Engineer: The target is an NAD(P)H-dependent quinone reductase from Lactobacillaceae.

Target sequence: MIVDDEAGKDKLRSYFMKFNKPQLDTCSAMIQIFGDTLAFKSYRDLWNKACEDGRITPAKRDEVLNTFLPLYEKAPKSMLVNDSTVDSTIAATQLMLIARAHGYESNPIGGYDTTKAAKVFGLDPERYVPVMAIALGKPAKDGKDEMKSARYPVDKVIEFA

Starting minibinder: SEETEETRKDLEEILEEVKDRLQEMFDQSGGSDSSFFLLQSMASVKIPIVLSDDGKVETARLF

Modelled complex:
Amino acid sequence: MIVDDEAGKDKLRSYFMKFNKPQLDTCSAMIQIFGDTLAFKSYRDLWNKACEDGRITPAKRDEVLNTFLPLYEKAPKSMLVNDSTVDSTIAATQLMLIARAHGYESNPIGGYDTTKAAKVFGLDPERYVPVMAIALGKPAKDGKDEMKSARYPVDKVIEFA
Amino acid sequence: SEETEETRKDLEEILEEVKDRLQEMFDQSGGSDSSFFLLQSMASVKIPIVLSDDGKVETARLF
């Protein structure tokens, strides 16, 4: 889906928090990630394609679809939001890792108005969950010093069951 | 611009590799263990992409 190209950065500025707006001026691309809470509606077509491609038997395809589609169709909205958020975060993490392999730096961004993001891109806010934005750029040399944070030592945060 | 077009081509390659990696992760799950739910839901992620110079917005679907 292609949206209005001339106003893309202005769209982001309309819902990004002030402290995140400078990255819009310096990034090579800004990527807003949405999770689709109705992604499961494509699963029949995708599993049928897997079967046609010889990746799964018809019997196994039917078992998978009969087991999982009813679970998604009956799932509460909060469960669909959680699943789509987790899946989108996995995809976002792979995107940042692979972008680094292509010579891009990346910065994940959560500081924006989550109630506006979907509407700004013409997406149904009841369906599409804003998960994060990712700034991609070449290594910046003129940026201000990045904020540095602390993490607890591993022995303070890890418990074995 | 030339930089924007290069970035677009790079993003297309990156997104194709992301798609392949996610498919690989799903296939390694064997399709029958508990992680199956998480990887199966990765079928539809919409990604609006804003390029730097002209502010054009492009939408990608990874699956």
């Amino acid at each position: 889906m292609i949206v209005d190209d001339e106003a893309g950065k202005d769209k982001l500025r309309s819902y990004f928090m002030k402290f995140n707006k400078p990255q819009l001026d310096t990034c090579s691309a800004m990527i807003q990630i949405f999770g689709d809470t109705l992604a499961f509606k494509s699963y029949r077509d995708l599993w049928n394609k897997a079967c046609e491609d010889g990746r799964i038997t018809p019997a196994k395809r039917d078992e998978v679809l009969n087991t999982f589609l009813p679970l998604y169709e009956k799932a509460p909205k909060s469960m669909l939001v959680n699943d789509s958020t987790v899946d989108s975060t996995i995809a976002a993490t792979q995107l940042m890792l692979i972008a680094r392999a292509h010579g891009y730096e990346s910065n994940p961004i959560g500081g924006y108005d989550t109630t506006k993001a979907a509407k700004v891109f013409g997406l149904d806010p009841e369906r599409y969950v804003p998960v994060m934005a990712i700034a991609l750029g070449k290594p910046a040399k003129d940026g201000k010093d990045e904020m540095k944070s602390a993490r607890y030592p591993v022995d303070k945060v890890i418990e074995f069951a | 611009s030339e930089e924007t077009e290069e970035t677009r081509k790079d993003l297309e390659e990156i997104l194709e590799e992301v798609k392949d990696r996610l498919q690989e992760m799903f296939d390694q799950s064997g399709g029958s263990d508990s992680s199956f739910f998480l990887l199966q839901s990765m079928a539809s992620v919409k990604i609006p992409i804003v390029l730097s110079d002209d502010g054009k917005v492009e939408t990608a679907r990874l699956f």

Analyst: Every structure and binding outcome here is computed, not measured.

Engineer: What happens with Leu22→Phe and Asp27→Ile in the binder's first helix?

Analyst: The calculation disfavors the pair. Phe22 keeps leucine's contact with target Ala91 and adds Ile90, while position 27 only grazes target Arg55 either way. The pose shifts, perhaps to accommodate the ring, but neither mutation is tested alone.

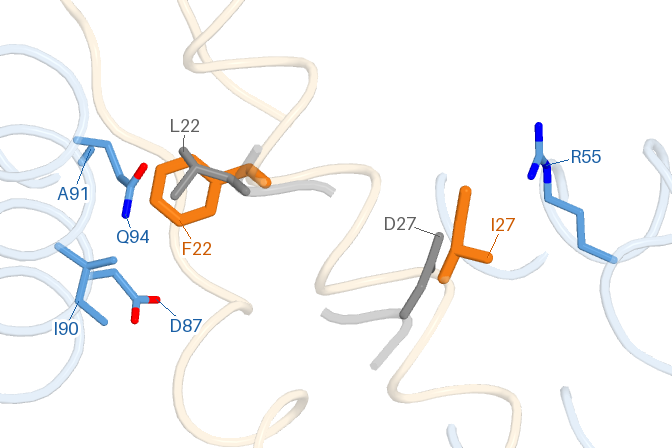
Leu22→Phe and Asp27→Ile near target Arg55, Ile90 and Ala91, with old side chains gray, new ones orange and target residues blue. Each close-up shows one of several predicted models, with close polar atoms joined by dashes; some don't hold up in repeat predictions, and the text doesn't count them.

Engineer: And Arg21→Asn with Ser44→Ala?

Analyst: This variant is expected to bind more weakly than the starting design. Arg21 lies against target Gln94, whereas the shorter asparagine hydrogen-bonds to it. Position 44 stays at the fringe of target Ala39. Losing arginine's long chain or serine's hydroxyl may outweigh the new bond.

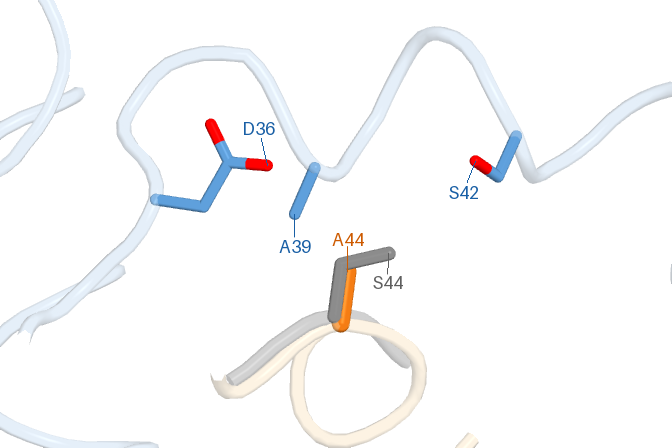
Ser44→Ala beside target Asp36, Ala39 and Ser42.

Engineer: What about Phe37→Val and Gln40→Ile in the second helix?

Analyst: They are disfavored, and the variant cannot be placed reliably on the target. Phe37 originally rests on target Phe68 and Tyr72, and Gln40 on Tyr43 and Trp47. Short, branched replacements may not reach those rings, and they suit helices less well.

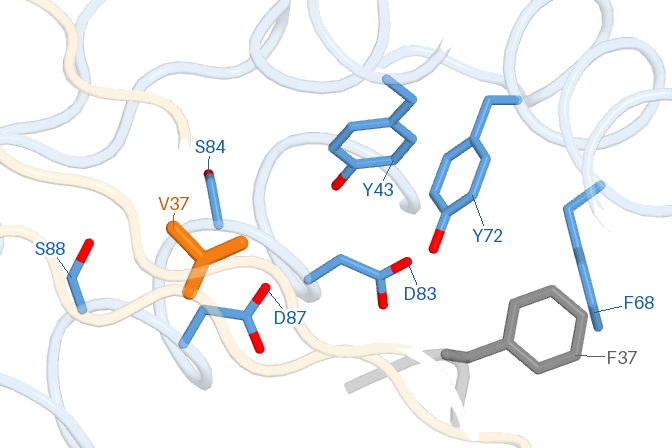
Phe37→Val overlaid on the earlier pose, near target Tyr43, Phe68 and Tyr72.

Engineer: How do Phe36→Asp and Pro48→Val fare?

Analyst: They give a stronger predicted binder, now the best design so far. Position 36 gives up its contacts with target Trp47, Val64 and Phe68. In the binder's first strand, however, Val48 keeps proline's contact with target Phe34, adds Phe121 and forms a backbone hydrogen bond with Gln32. Binder Ser44 also pairs with the backbone of target Asp36. Proline lacks an amide hydrogen, so better strand pairing is a plausible explanation, though the mutations come together.

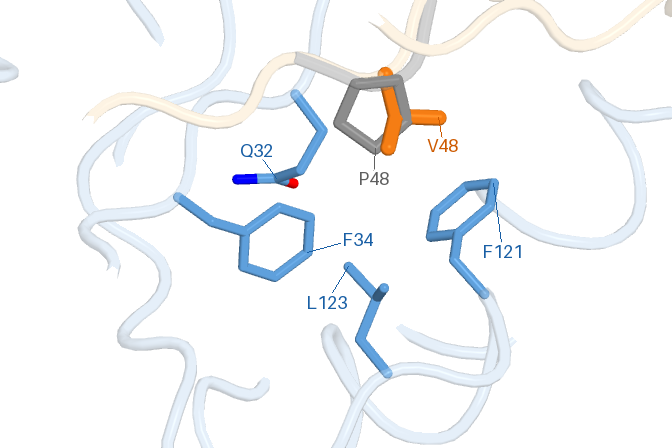
Pro48→Val among target Gln32, Phe34, Phe121 and Leu123.

Engineer: On that design, what do Ile14→Trp and Gln40→Met do?

Analyst: Predicted binding weakens. Trp14 retains isoleucine's target partners, Ile98, Ala99, His102 and Tyr104, and adds Leu95 and Leu136. But binder Thr7, Asp10 and Glu17 lose packing, suggesting that the large ring displaces its helix. Position 40 also trades target Trp47 for a backbone hydrogen bond to Asp87.

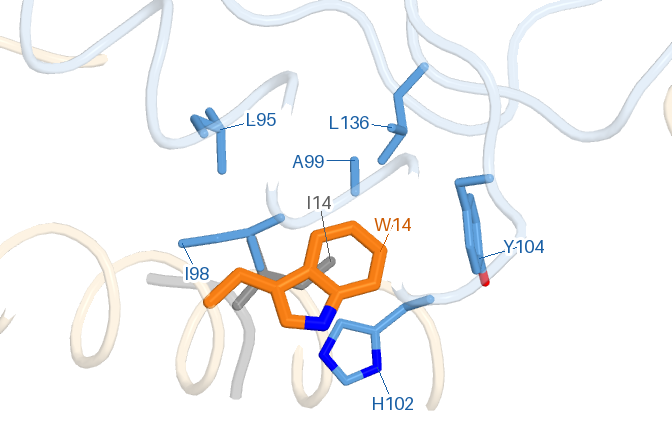
Ile14→Trp surrounded by target Leu95, Ile98, His102, Tyr104 and Leu136.

Engineer: What about Phe37→Trp with Ser41→Ala?

Analyst: The calculation favors this variant, and it becomes the best design so far. Phe37 by now only skims target Tyr72 and Asp83, whereas Trp37 settles on Val86 and Ile90. Ala41 gives up serine's hydrogen bonds to target Tyr43 and Asp87 and sits against Asp87 and Ile90. Together they may cover this partly nonpolar helix face better.

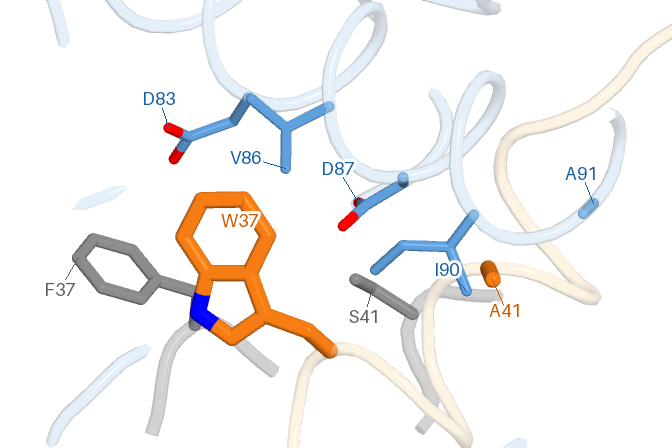
Phe37→Trp and Ser41→Ala near target Val86, Asp87 and Ile90, with the old binder overlaid on the new pose.

Engineer: And Leu11→Lys with Val50→Gly?

Analyst: A much weaker binder is expected, with no dependable pose. Val50 normally nestles among target Gly8, Lys9, Leu12 and Phe121 while pairing with Met30's backbone. Glycine removes that side chain and probably loosens the strand. Lys11 puts a charge where leucine brushes the target's nonpolar Ala29, Ile31 and Leu136.

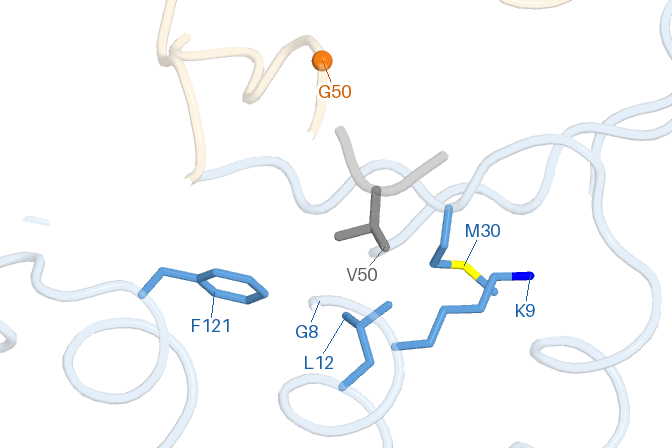
Val50→Gly overlaid on the earlier pose, among target Gly8, Lys9, Leu12, Met30 and Phe121.

Engineer: What if Leu11→Gln comes with Leu51→Phe?

Analyst: That is strongly disfavored. Of leucine's light target contacts, Gln11 retains only Ala29, and Phe51 only Ser28. Such small changes hardly explain the drop. Both polar replacements at 11 fare badly, so leucine may support the binder's fold, though each has an accompanying mutation.

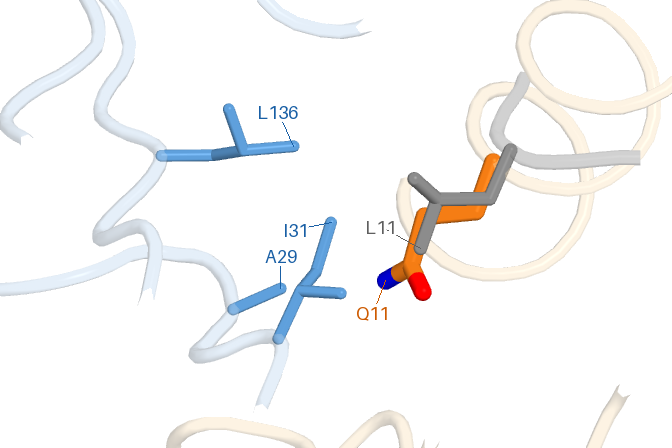
Leu11→Gln near target Ala29, Ile31 and Leu136.

Engineer: How about Asp10→Leu and Gln40→Leu?

Analyst: The variant is expected to bind far more weakly. Leu10 touches target His102 and Tyr104 but cannot make aspartate's hydrogen bond to Tyr104, and binder Ile14 loses that tyrosine too. Leu40 drops glutamine's contact with target Tyr43 and finds no stable partner. These positions may need their polar ends.

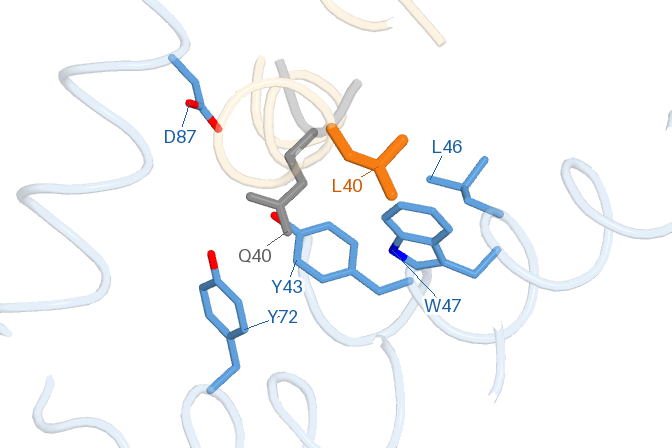
Gln40→Leu near target Tyr43, Trp47 and Asp87.

Engineer: What comes of Ala41→Phe and Phe63→Leu?

Analyst: The calculation disfavors them. Alanine fits against target Asp87 and Ile90, yet the larger phenylalanine only grazes Asp87, suggesting there is little room. At the binder's C-terminus, Phe63 lies across target Ser42, Asp45 and Leu46, while leucine just brushes Leu46.

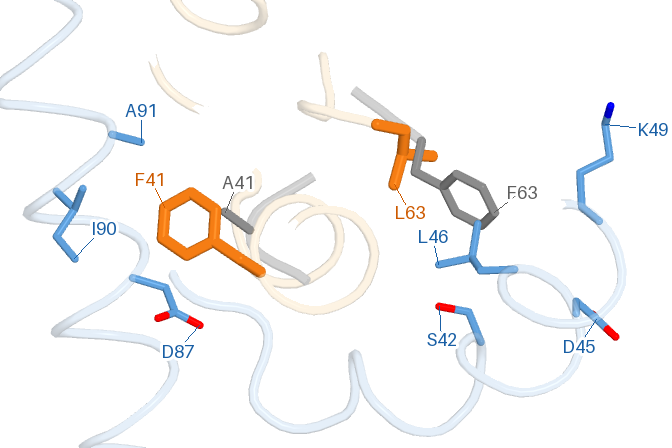
Ala41→Phe and Phe63→Leu with target Ser42, Asp45, Leu46, Asp87 and Ile90.

Engineer: And Leu51→Met with Gly55→Arg?

Analyst: Predicted binding falls sharply. Met51 makes firmer contact with target Ala29, but position 55, in the binder's second strand, loses its backbone hydrogen bond with target Gly8. Arginine merely skims the target's acidic stretch from Asp4 to Glu6, and binder Val50 loses Phe121. The close backbone approach may depend on glycine.

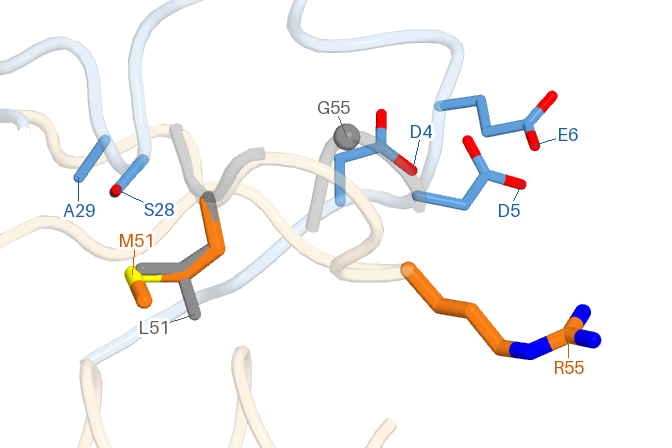
Gly55→Arg and Leu51→Met near target Asp4, Asp5, Glu6 and Ala29, with the old binder overlaid on the new pose.

Engineer: What do Arg8→Lys and Gln28→Asn do?

Analyst: They yield a weaker predicted binder. Neither position in the first helix holds a lasting target contact before or after, so the contacts do not explain it.

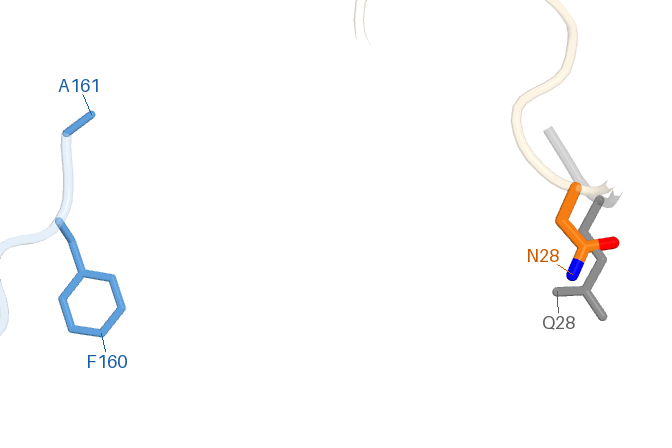
Gln28→Asn with target Phe160 and Ala161.

Engineer: How about Glu17→Asn with Gln40→Met?

Analyst: This pair is disfavored. Asn17 keeps the contact with target Ile98 and the hydrogen bond to His102, but no longer lies against the histidine ring. Met40 adds target Ala39 and Asp87 to Tyr43, while binder Asp36 loses Trp47. Methionine's wider reach evidently brings no net gain in this combination.

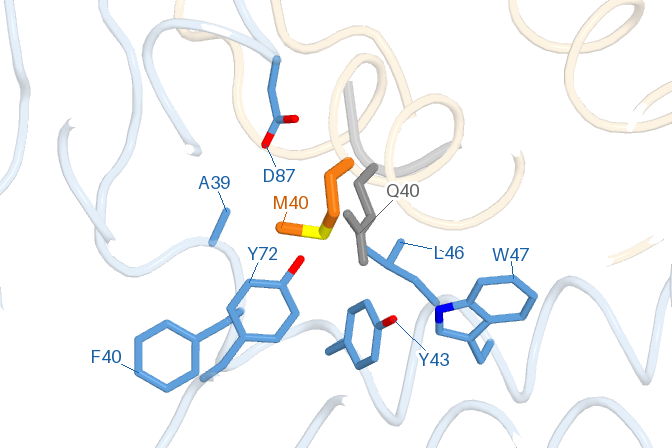
Gln40→Met among target Ala39, Tyr43, Trp47 and Asp87.

Engineer: What happens with Ser52→Gly and Phe63→Tyr?

Analyst: A stronger binder is expected, making this the best design so far. In its loop, Gly52 loses serine's packing on target Ser28 but preserves the backbone hydrogen bonds to Lys9 and Ser28. Tyr63 leaves target Ser42, stays against Asp45 and Leu46, and hydrogen-bonds to their backbone. Adding a hydroxyl while keeping the ring plausibly helps, although glycine may contribute too.

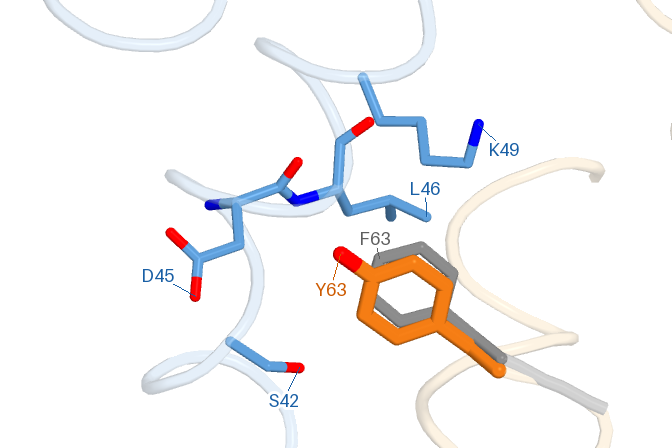
Phe63→Tyr beside target Ser42, Asp45, Leu46 and Lys49.

Engineer: And Leu38→Val with Leu39→Ile on that design?

Analyst: The calculation strongly disfavors them. Position 38 has no persistent target partner either way, and Ile39 meets target Leu46 and Trp47 just as leucine does. Elsewhere, binder Gly31 loses its hydrogen bond to target Lys60, and Tyr63 lets go of Asp45. Adjacent beta-branched residues may strain the second helix.

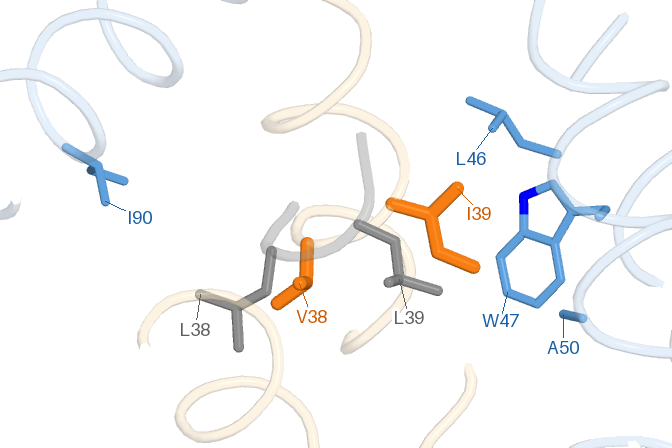
Leu39→Ile and Leu38→Val near target Leu46, Trp47, Ala50 and Ile90.

Engineer: What about Leu15→Ile and Lys46→Ile?

Analyst: Binding is expected to be much weaker. Ile15 loses leucine's contact with target Leu95. Ile46 keeps the backbone pairing with target Phe34 and the contact with Tyr128, but misses Leu123, which lysine's long chain reaches. Binder Ile47 also loses target Ile33. Side-chain shape and reach seem to matter beyond hydrophobicity alone.

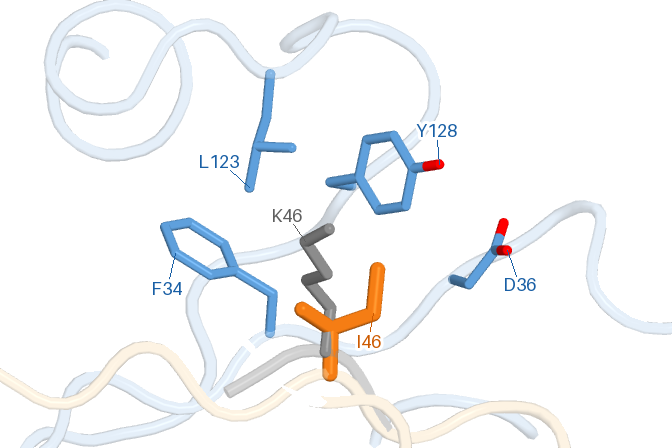
Lys46→Ile near target Phe34, Asp36, Leu123 and Tyr128.

Engineer: Which design comes out best overall?

Analyst: The one carrying Phe36→Asp, Phe37→Trp, Ser41→Ala, Pro48→Val, Ser52→Gly and Phe63→Tyr. It is predicted to bind far more strongly than the starting design, with a confidently modelled interface.

Final sequence: SEETEETRKDLEEILEEVKDRLQEMFDQSGGSDSSDWLLQAMASVKIVIVLGDDGKVETARLY

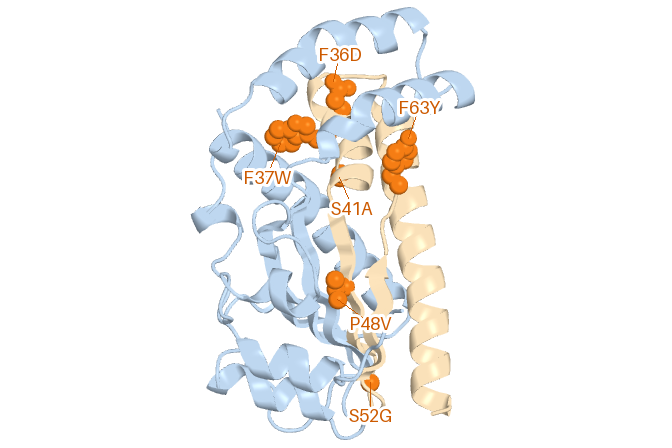
The final complex, with the target pale blue, the binder pale orange and side chains that differ from the start shown as orange spheres.

Engineer: So what does this target want from a binder?

Analyst: The predictions favor an extended binder backbone, from Ser44 to Gly52, that hydrogen-bonds along target residues 28 to 36. Binder Val48 and Val50 supply nonpolar contact with target Phe121, Lys46 reaches Leu123, and Gly55 pairs with Gly8.

In the binder's first helix, they favor medium-sized hydrophobic residues at 11, 14, 15 and 18, facing the target around Leu95, Ile98 and Leu136, flanked by Asp10 and Glu17 bonding to target Tyr104 and His102. In the second, they favor tryptophan at 37 over target Val86 and Ile90, a small residue at 41, and Leu39 and Gln40 against target Trp47. A terminal tyrosine offers both a ring and a hydrogen bond at target Asp45 and Leu46.

Because the mutations come in pairs, individual preferences remain inferences. Still, the predictions argue against proline or glycine within the pairing strand, bulk at 14, 41 or 55, polar residues at 11, nonpolar replacements at 10 or 40, and swapping helical leucines for beta-branched residues.